The target was a tRNA pseudouridine synthase from Flavobacteriaceae.

Target sequence: MACPEEVDLNHRLKTNKLRYFIELSYNGKNYHGWQIQPNAISIQEVLEQVLTTLLRTRIGVVGAGRTDAGVHATQIFAHFDSENSLDEKEFVYKLNSILPKTIVVANVSSV

Starting nanobody, numbered sequentially along its chain: QVQLQESGGGLVQAGGSLRLSCAASGNTFRIYVMGWYRQAPGKEREFVAAINIEGNAAYADSVKGRFTISRDNAKNTVYLQMNSLKPEDTAVYYCASRAADYWGQGTQVTVSS

Here is the predicted structure of the unmutated complex.
């Protein structure tokens, strides 16, 4: 059984940053790839702006994997950190409400 | 640099309506999302609504159904139509762009009971 001080430490570590994986797909024909580019807006830049807006603090997104999900579709796995726990289903809904219709978030899950 | 200027705040009775505007000027090339936030005295700034360049919007639960965000891309202006106002909507309302890289100076909204 954890002592009170060990439980307090774990609580503080848990509330600093929580890591989330995000799974999304997009049509590769509409975008110039994942990474931020000087002369074109990228999927990463769009996603970071939406996350930062909803979470009210600067959110960086790190790509974790990429695969073709169909003839013209690209699936991306990425992660970001949040200061607070998220209602994952509600957050997916909010993300999809503000992302362009050509990007769909399938899942947000805690690590 | 981007400059944001809010307008349209004021005093209104509960149940009333106001329309806020936020005009963006300067280098607006990479602004995908613009949003509204609010801060009441002694409280943390909270998300109200956001809209992307295609017109897709998200809202905080506390304002959903009462507030509508919209934008005019030709004018780089975002609007917040606030209906059925309540005293708890009293706050300074801030416009922000590029996910809070740029902020306006705020406009006061006061809802009297």
């Amino acid at each position: 059984m954890a002592c009170p001080e060990e439980v307090d430490l774990n609580h503080r570590l848990k509330t600093n940053k929580l890591r989330y994986f995000i799974e999304l797909s997009y049509n590769g024909k509409n975008y110039h790839g994942w990474q931020i580019q000087p002369n074109a807006i990228s999927i990463q830049e769009v996603l970071e702006q939406v996350l930062t807006t909803l979470l009210r603090t600067r959110i960086g997104v790190v790509g974790a994997g990429r695969t073709d999900a169909g003839v013209h579709a690209t699936q991306i796995f990425a992660h970001f950190d949040s200061e607070n726990s998220l209602d994952e289903k509600e957050f997916v809904y909010k993300l999809n409400s503000i992302l362009p219709k050509t990007i769909v978030v399938a899942n947000v899950s805690s690590v | 640099q981007v400059q944001l200027q809010e307008s349209g705040g004021g005093l209104v009775q509960a149940g009333g309506s106001l329309r806020l505007s936020c005009a963006a000027s300067g280098n607006t090339f990479r602004i995908y999302v613009m949003g509204w936030y609010r801060q009441a005295p002694g409280k943390e700034r909270e998300f109200v609504a956001a809209i992307n360049i295609e017109g897709n919007a998200a809202y905080a639960d506390s304002v959903k159904g009462r507030f509508t965000i919209s934008r005019d891309n030709a004018k780089n202006t975002v609007y917040l139509q606030m209906n059925s106002l309540k005293p708890e909507d009293t706050a300074v309302y801030y416009c922000a762009s590029r996910a809070a890289d740029y902020w306006g100076q705020g406009t006061q909204v006061t809802v009297s009971s």

All structures and binding outcomes described here were predicted by computation, and none was measured.

The paired replacements Arg30→Tyr in CDR1 and Glu54→Val in CDR2 were likely a large setback. In the starting binder, Arg30 formed a salt bridge with target Glu45 and hydrogen bonds to the loop backbone at target Gln37, Pro38 and Ala40, while binder Glu54 lay against target Pro100. The variant could not be placed reliably on the target. Tyrosine lacks arginine's charge and its array of hydrogen-bond donors, a plausible cause, although neither replacement was tested alone. The starting design was retained.

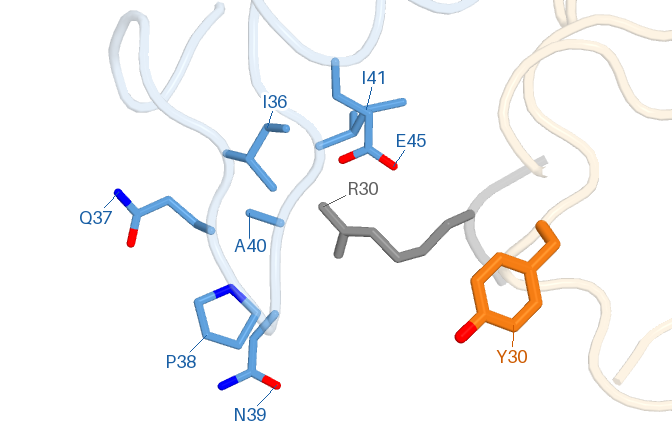
Arg30→Tyr, overlaid on the earlier pose near target Gln37, Pro38, Ala40 and Glu45, with the old side chain gray, the new one orange and target residues blue. Only one of the repeated predictions is pictured each time, with dashes for its possible hydrogen bonds; a bond that most other predictions lack is treated as absent in the text.

With Ala99→Phe and Ala100→Leu in CDR3, the binder was expected to bind more tightly. Ala99 had reached only target Thr52, and Ala100 had made no lasting contact. Phe99 spread over target Glu48, Gln49, Thr52 and Arg58, while Leu100 settled against target Thr52, Arg56 and Thr57. Even polar residues offer carbon surfaces for packing, and covering these apparently outweighed the loss of a salt bridge between binder Asp101 and target Arg58. Both replacements were carried forward.

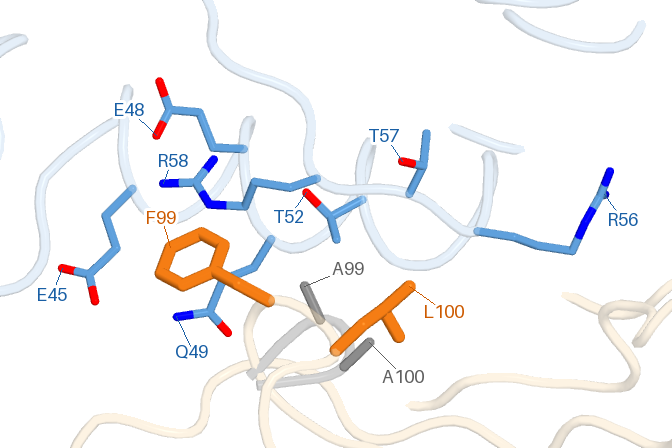
Ala99→Phe and Ala100→Leu beside target Glu48, Gln49, Thr52, Arg56, Thr57 and Arg58.

The predicted outcome of Tyr32→Phe in CDR1 and Phe99→Leu for engagement of the target was essentially no change. Phe32 kept the tyrosine's packing against target Val46 and Pro100 and its backbone hydrogen bond to target Gln49, and it added target Val50. Leu99 met the same residues as the ring it replaced. Elsewhere, the salt bridge from binder Asp101 returned, while binder Arg98 lost contact with target Gln49. Neither the hydroxyl at position 32 nor the ring at 99 seemed essential, but the best design so far remained in place.

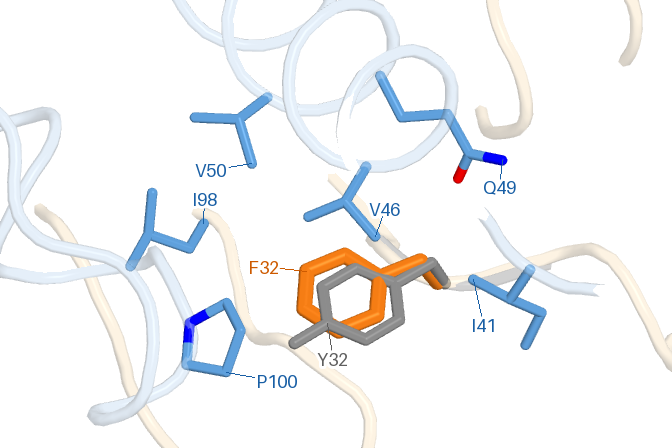
Tyr32→Phe among target Val46, Gln49, Val50 and Pro100.

Asn56→Ile with Ala57→Tyr, both in CDR2, was likely a major step backward. Binder Asn56 had rested on target Ile98 and hydrogen-bonded to the backbone of target Leu99, and binder Ala57 had shared a main-chain hydrogen bond with target Ser97. No dependable bound arrangement emerged for the variant. An isoleucine side chain cannot make the amide's hydrogen bond, and tyrosine may have been too bulky where the chains ran close together. Either could have been responsible.

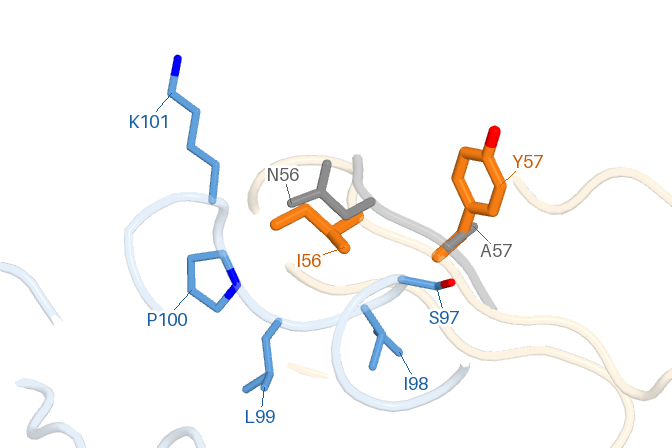
Asn56→Ile and Ala57→Tyr, overlaid on the earlier pose near target Ser97, Ile98 and Leu99.

With Val33→Met in CDR1 and Phe99→Tyr, the binder was expected to bind less tightly. Met33 preserved the valine's contacts with target Gln49, Thr53 and Ile98 and also reached target Val50. Tyr99, however, lost the contact with target Thr52, and the binder's framework residue Phe47 parted from target Leu54. The longer side chain or the added hydroxyl may have shifted the fit, so that a local gain came at the expense of packing elsewhere.

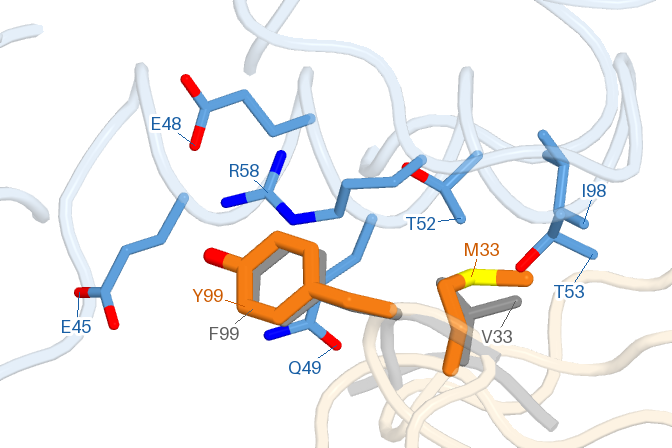
Val33→Met and Phe99→Tyr with target Gln49, Thr52, Thr53, Arg58 and Ile98.

The modelled outcome of Arg30→Tyr and Tyr32→Asn was a large loss of engagement. The pair removed both the arginine that bridged to target Glu45 and the ring that covered target Val46 and Pro100, and the variant had no well-defined position on the target. CDR1 had probably given up polar and hydrophobic support at once, though their shares could not be separated.

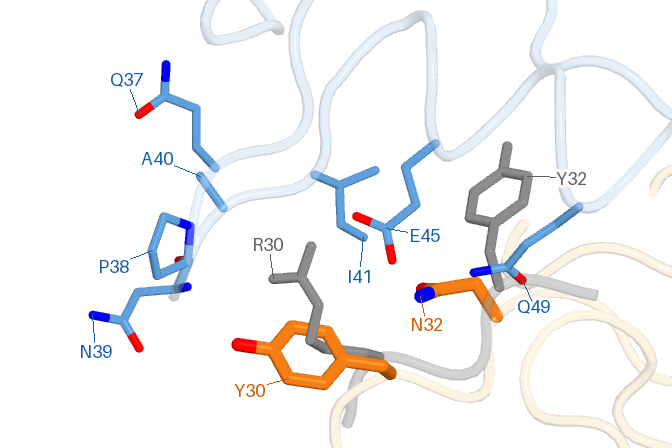
Arg30→Tyr and Tyr32→Asn, overlaid on the earlier pose near target Gln37, Ala40, Glu45 and Gln49.

Asn52→Lys together with Asn56→Asp in CDR2 was likely a severe setback. These binder asparagines had hydrogen-bonded to the backbone of target Ile98 and Leu99, respectively, and no trustworthy complex was predicted once they were replaced. Neutral amides had become charges beside a largely nonpolar loop, where shedding water would presumably be costly. Aspartate also cannot stand in for asparagine as a hydrogen-bond donor.

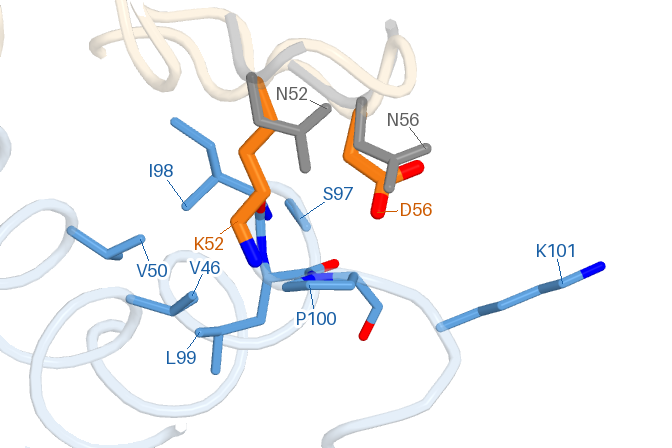
Asn52→Lys and Asn56→Asp, overlaid on the earlier pose near target Ile98, Leu99 and Pro100.

With Arg30→Tyr and Phe99→Asn, the binder was expected to bind much less tightly. Tyr30 retained the main-chain hydrogen bond to target Gln49 but lost the arginine's links to target Gln37, Ala40 and Glu45. Asn99 hydrogen-bonded to target Thr52 and the backbone of target Gln49, while giving up packing against Glu48 and Thr52 on the same helix. Binder Asp101 regained its salt bridge. The new polar contacts apparently could not make up for the combined loss of the arginine network and the hydrophobic cover.

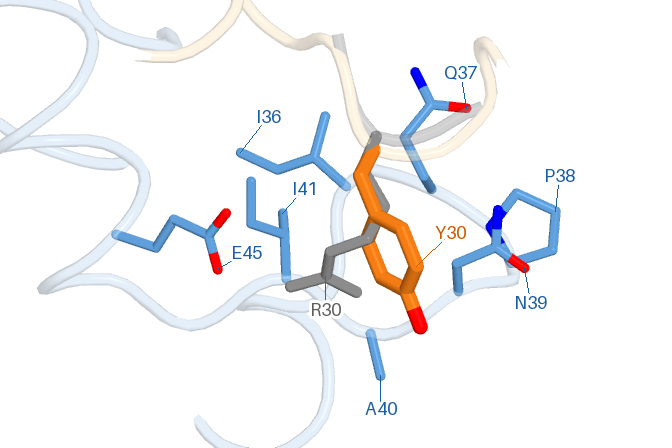
Arg30→Tyr beside target Gln37, Pro38, Ala40 and Glu45.

For engagement of the target, the computed result of Arg30→Gln and Tyr32→Asn was a steep loss. The contacts of Arg30 around target Glu45 and of Tyr32 with target Val46 and Pro100 gave way to an uncertain binding mode. Glutamine can donate hydrogen bonds, but it is shorter than arginine and uncharged. Polarity alone may not have sufficed at position 30, although the accompanying replacement left that question open.

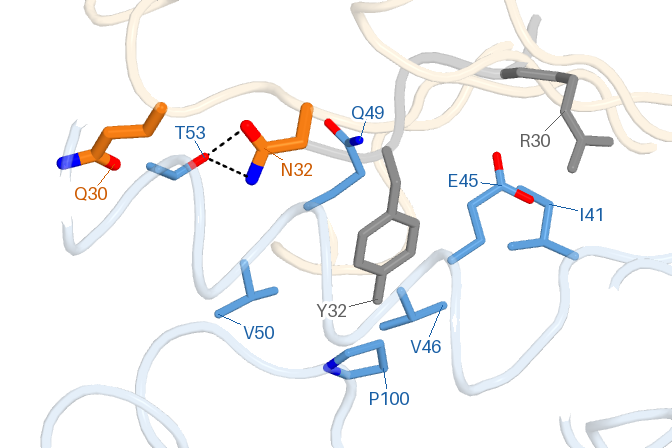
Arg30→Gln and Tyr32→Asn with target Ile41, Glu45, Val46, Gln49 and Pro100.

Val33→Gln combined with Arg98→Asn in CDR3 was likely a large setback. Binder Val33 had nestled among target Gln49, Thr53 and Ile98, and binder Arg98 had also leaned on Gln49. The variant found no convincing seat on the target. A longer, polar side chain may have suited the valine's snug site poorly, but the change at position 98 could also have contributed.

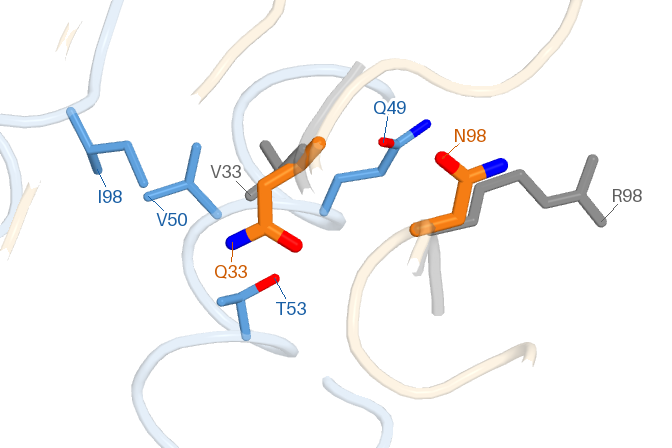
Val33→Gln and Arg98→Asn, overlaid on the earlier pose near target Gln49, Val50, Thr53 and Ile98.

With Arg30→Ser and Val33→Ile, binding was expected to be far weaker. No reliable pose was available to show new contacts. Serine is much too short to span the distance over which arginine had reached target Glu45 and the nearby loop, whereas isoleucine added only one carbon beside target Thr53 and Ile98. The lost arginine was the likelier cause on chemical grounds, though crowding at position 33 could not be excluded.

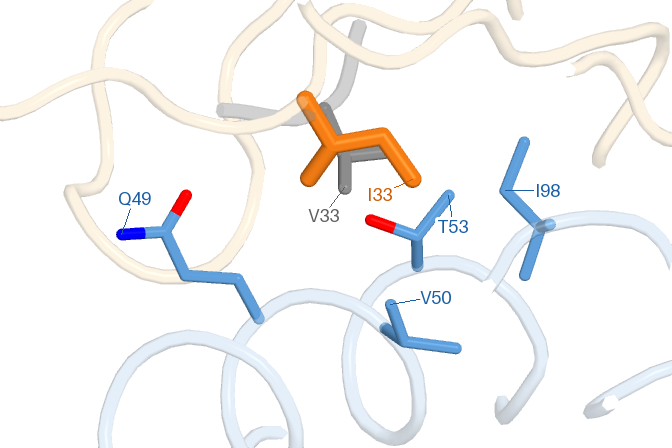
Val33→Ile among target Gln49, Val50, Thr53 and Ile98.

The predicted outcome of Tyr32→Leu and Asn52→Tyr was a heavy loss of engagement. Binder Tyr32 had covered target Val46 and Pro100, and binder Asn52 had bonded to the backbone of target Ile98. The placement of the variant was unresolved. Since leucine preserved hydrophobic character, a large ring at position 52 was a plausible culprit, but the altered shape at 32 may have mattered too.

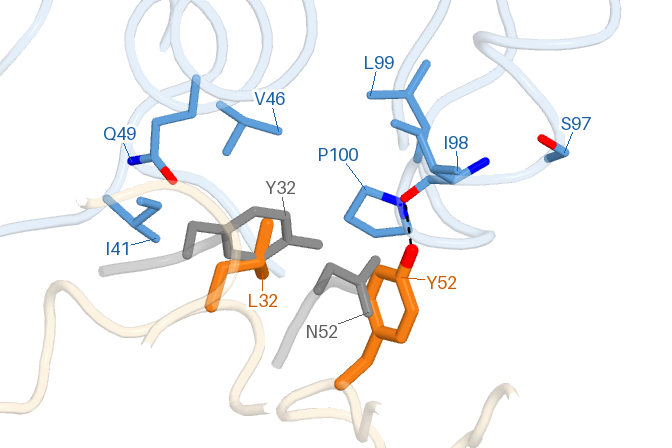
Tyr32→Leu and Asn52→Tyr with target Val46, Gln49, Ile98 and Pro100.

Asn52→Ser with Arg98→Gly was likely an improvement. Ser52 gave up the hydrogen bond to target Ile98 and merely grazed that residue. Binder Gly98 exchanged the arginine's packing against target Gln49 for a main-chain hydrogen bond to target Thr53, and the neighboring Phe99 now reached target Glu45. A small, flexible residue may have let CDR3 settle closer to the target helix, although the gain could be assigned only to the pair. This variant became the best design so far, with Phe99 and Leu100 retained.

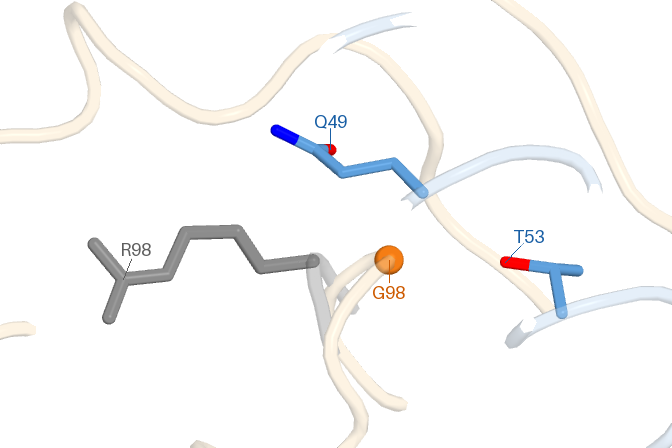
Arg98→Gly beside target Gln49 and Thr53.

With Tyr32→Thr and Phe99→Leu, the binder was expected to bind about as tightly as the best design so far. Thr32 lost the ring's contacts with target Val46, Val50 and Pro100, but it stayed against target Ile41 and added a side-chain hydrogen bond to target Gln49 alongside the backbone one. Leu99 kept target Glu48, Gln49 and Arg58 while losing Glu45, and binder Phe29 came to rest on target Ile41. The gains may have offset the lost packing, so an aromatic residue at 32 did not appear obligatory. Neither replacement was adopted.

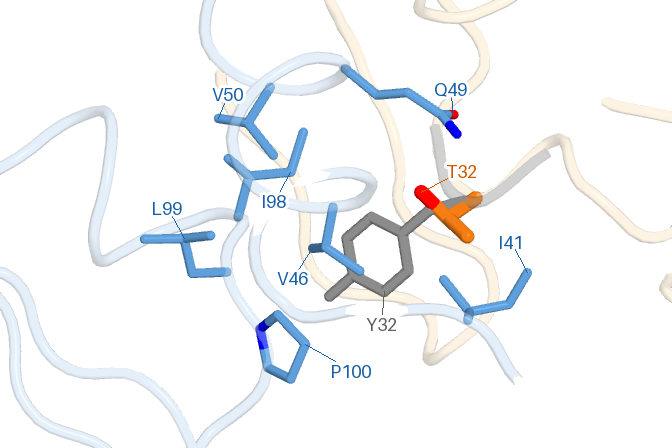
Tyr32→Thr among target Ile41, Val46, Gln49, Val50 and Pro100.

The modelled effect of Ile31→Asn in CDR1 and Ala58→Trp in CDR2 on engagement was a loss. Both original residues had made only glancing contact. Asn31 now lay against target Ile41 and bonded through its backbone to target Gln49, while Trp58 covered target Thr53, Leu54 and Ile98. Binder Ile53 and Glu54 also gained contacts. However, binder Arg30 lost its salt bridge to target Glu45 and its bond to Gln49, and binder Tyr32 left target Val46. The added contacts seemed to have displaced more valuable ones in CDR1.

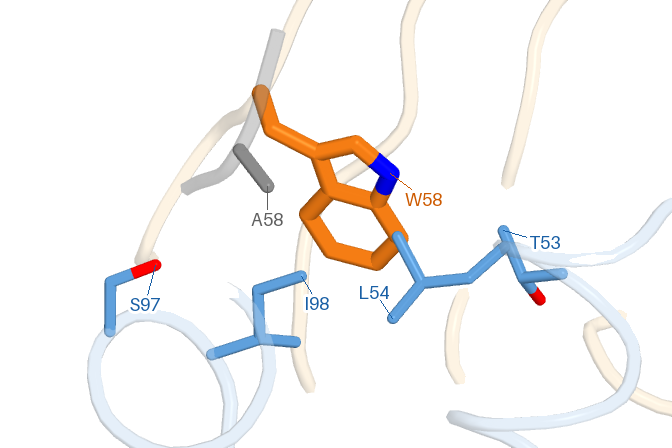
Ala58→Trp beside target Thr53, Leu54, Ser97 and Ile98.

Phe29→Ile with Ile31→Arg, both in CDR1, was likely a setback. Phe29 had brushed target Pro38, Asn39 and Ile41, whereas Ile29 made no persistent contact. Position 31, previously marginal, took up the role of Arg30, its new arginine bridging to target Glu45 and bonding to the backbone of target Gln37, Pro38 and Ala40. Binder Arg30 lost its own links to target Glu45 and Gln49, and binder Tyr32 again left target Val46, although binder Ser52 gained a hold on target Ile98. The new arginine apparently competed for an occupied site and shifted the loop.

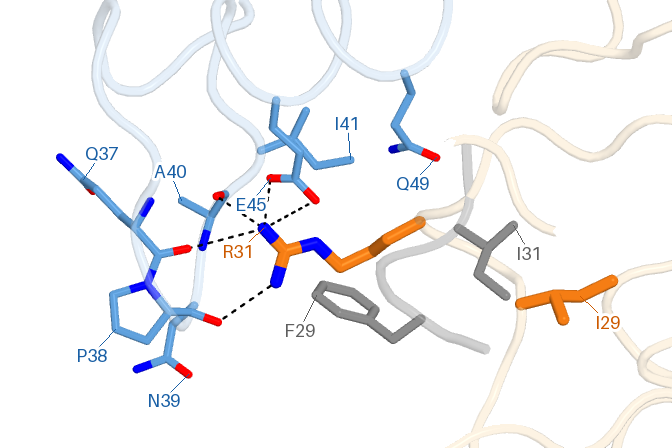
Phe29→Ile and Ile31→Arg with target Gln37, Pro38, Ala40, Ile41 and Glu45.

With Ser52→Arg and Asn56→Ser, the binder was expected to hold the target far less tightly. Ser52 had only skimmed target Ile98, while Asn56 had packed against it and bonded to the backbone of target Leu99. The variant yielded no credible complex. Arginine, like lysine and tyrosine before it, may have been too large for position 52, and serine at 56 may have fallen short of the target backbone.

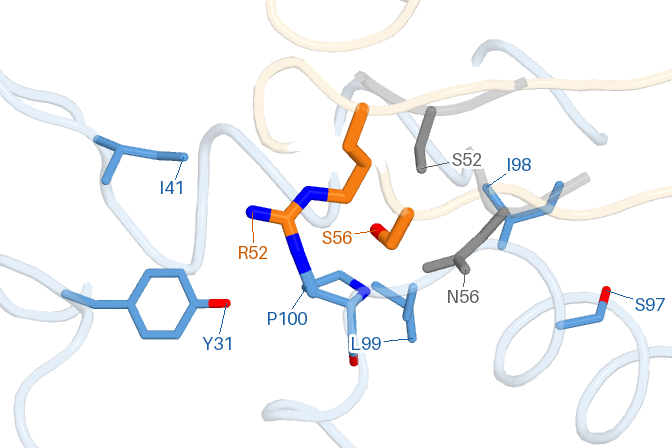
Ser52→Arg and Asn56→Ser near target Ser97, Ile98, Leu99 and Pro100.

The computed outcome of Tyr32→Asp and Gly98→Glu for engagement was a large loss. Binder Tyr32 had covered target Ile41, Val46, Val50 and Pro100, and binder Gly98 had approached target Thr53 closely enough for a backbone hydrogen bond. The new contacts could not be established. A carboxylate on that nonpolar patch would probably be unfavorable, and glutamate may have obstructed the close approach of CDR3.

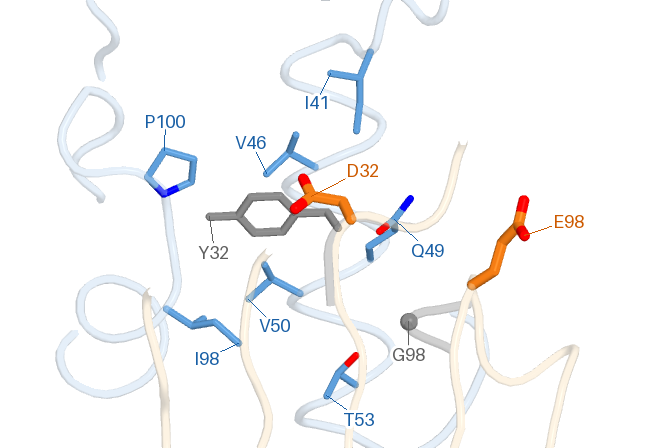
Tyr32→Asp and Gly98→Glu with target Ile41, Val46, Val50, Thr53 and Pro100.

Ala57→Thr with Ala58→Val in CDR2 was likely an improvement. Thr57, like the alanine in the best design so far, lay only lightly against target Ser97 and Ile98. Val58 turned a marginal contact into packing against target Leu54, Lys94, Ser97 and Ile98. Binder Arg30 kept its network and added packing against target Pro38, although binder Val33 no longer packed against target Gln49 and Val50. Valine seemed to fill the space without the disturbance seen in the tryptophan variant, but its contribution was not isolated. Both replacements were kept.

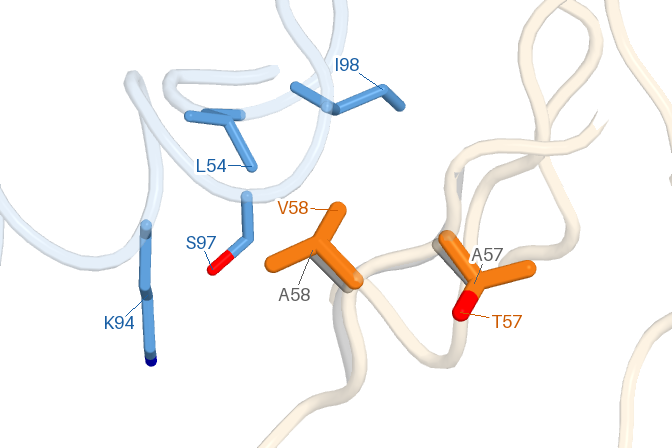
Ala57→Thr and Ala58→Val beside target Leu54, Lys94, Ser97 and Ile98.

The best design overall combined Asn52→Ser, Ala57→Thr, Ala58→Val, Arg98→Gly, Ala99→Phe and Ala100→Leu. It was predicted to bind far better than the starting nanobody, and its interface was modelled with confidence.

Final sequence: QVQLQESGGGLVQAGGSLRLSCAASGNTFRIYVMGWYRQAPGKEREFVAAISIEGNTVYADSVKGRFTISRDNAKNTVYLQMNSLKPEDTAVYYCASGFLDYWGQGTQVTVSS

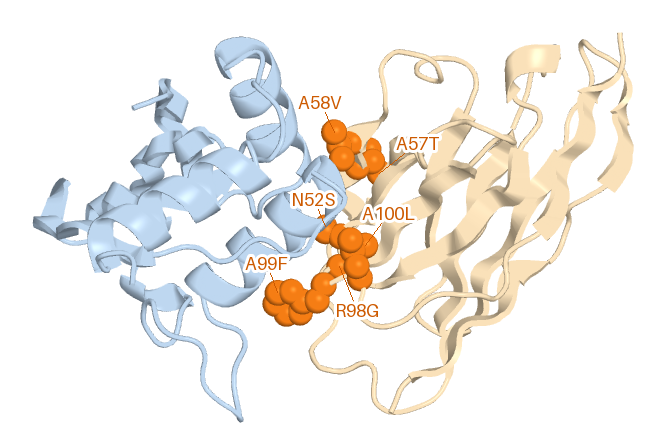
The whole final complex, with the target pale blue, the binder pale orange and the side chains that differ from the start as orange spheres.

The predictions favored a binder anchored by arginine at position 30, paired with target Glu45 and bonded to the adjacent loop backbone. Every variant lacking it fared much worse, though each carried another replacement. The binder's main chain at 30, 32 and 33 held target Gln49. Position 32 accepted tyrosine or, alongside Leu99, phenylalanine or threonine, and no variant improved on the compact valine at 33. In CDR2, the favored arrangement kept Asn56 against the target backbone, with a small residue at 52 and a modest hydrophobic one at 58. In CDR3, it placed glycine at 98, phenylalanine or leucine at 99 and leucine at 100, over the target helix and the loop that followed. Framework Tyr37 and Phe47, which were never varied, supported the interface around target Thr53 and Arg56.

The predictions disfavored variants with long or bulky residues at binder positions 33, 52 or 58, acidic residues at 32, 56 or 98, or a competing arginine at 31. Because the replacements came in pairs, these preferences remained inferences. Across the series, added packing was favored when it left the Arg30 network intact.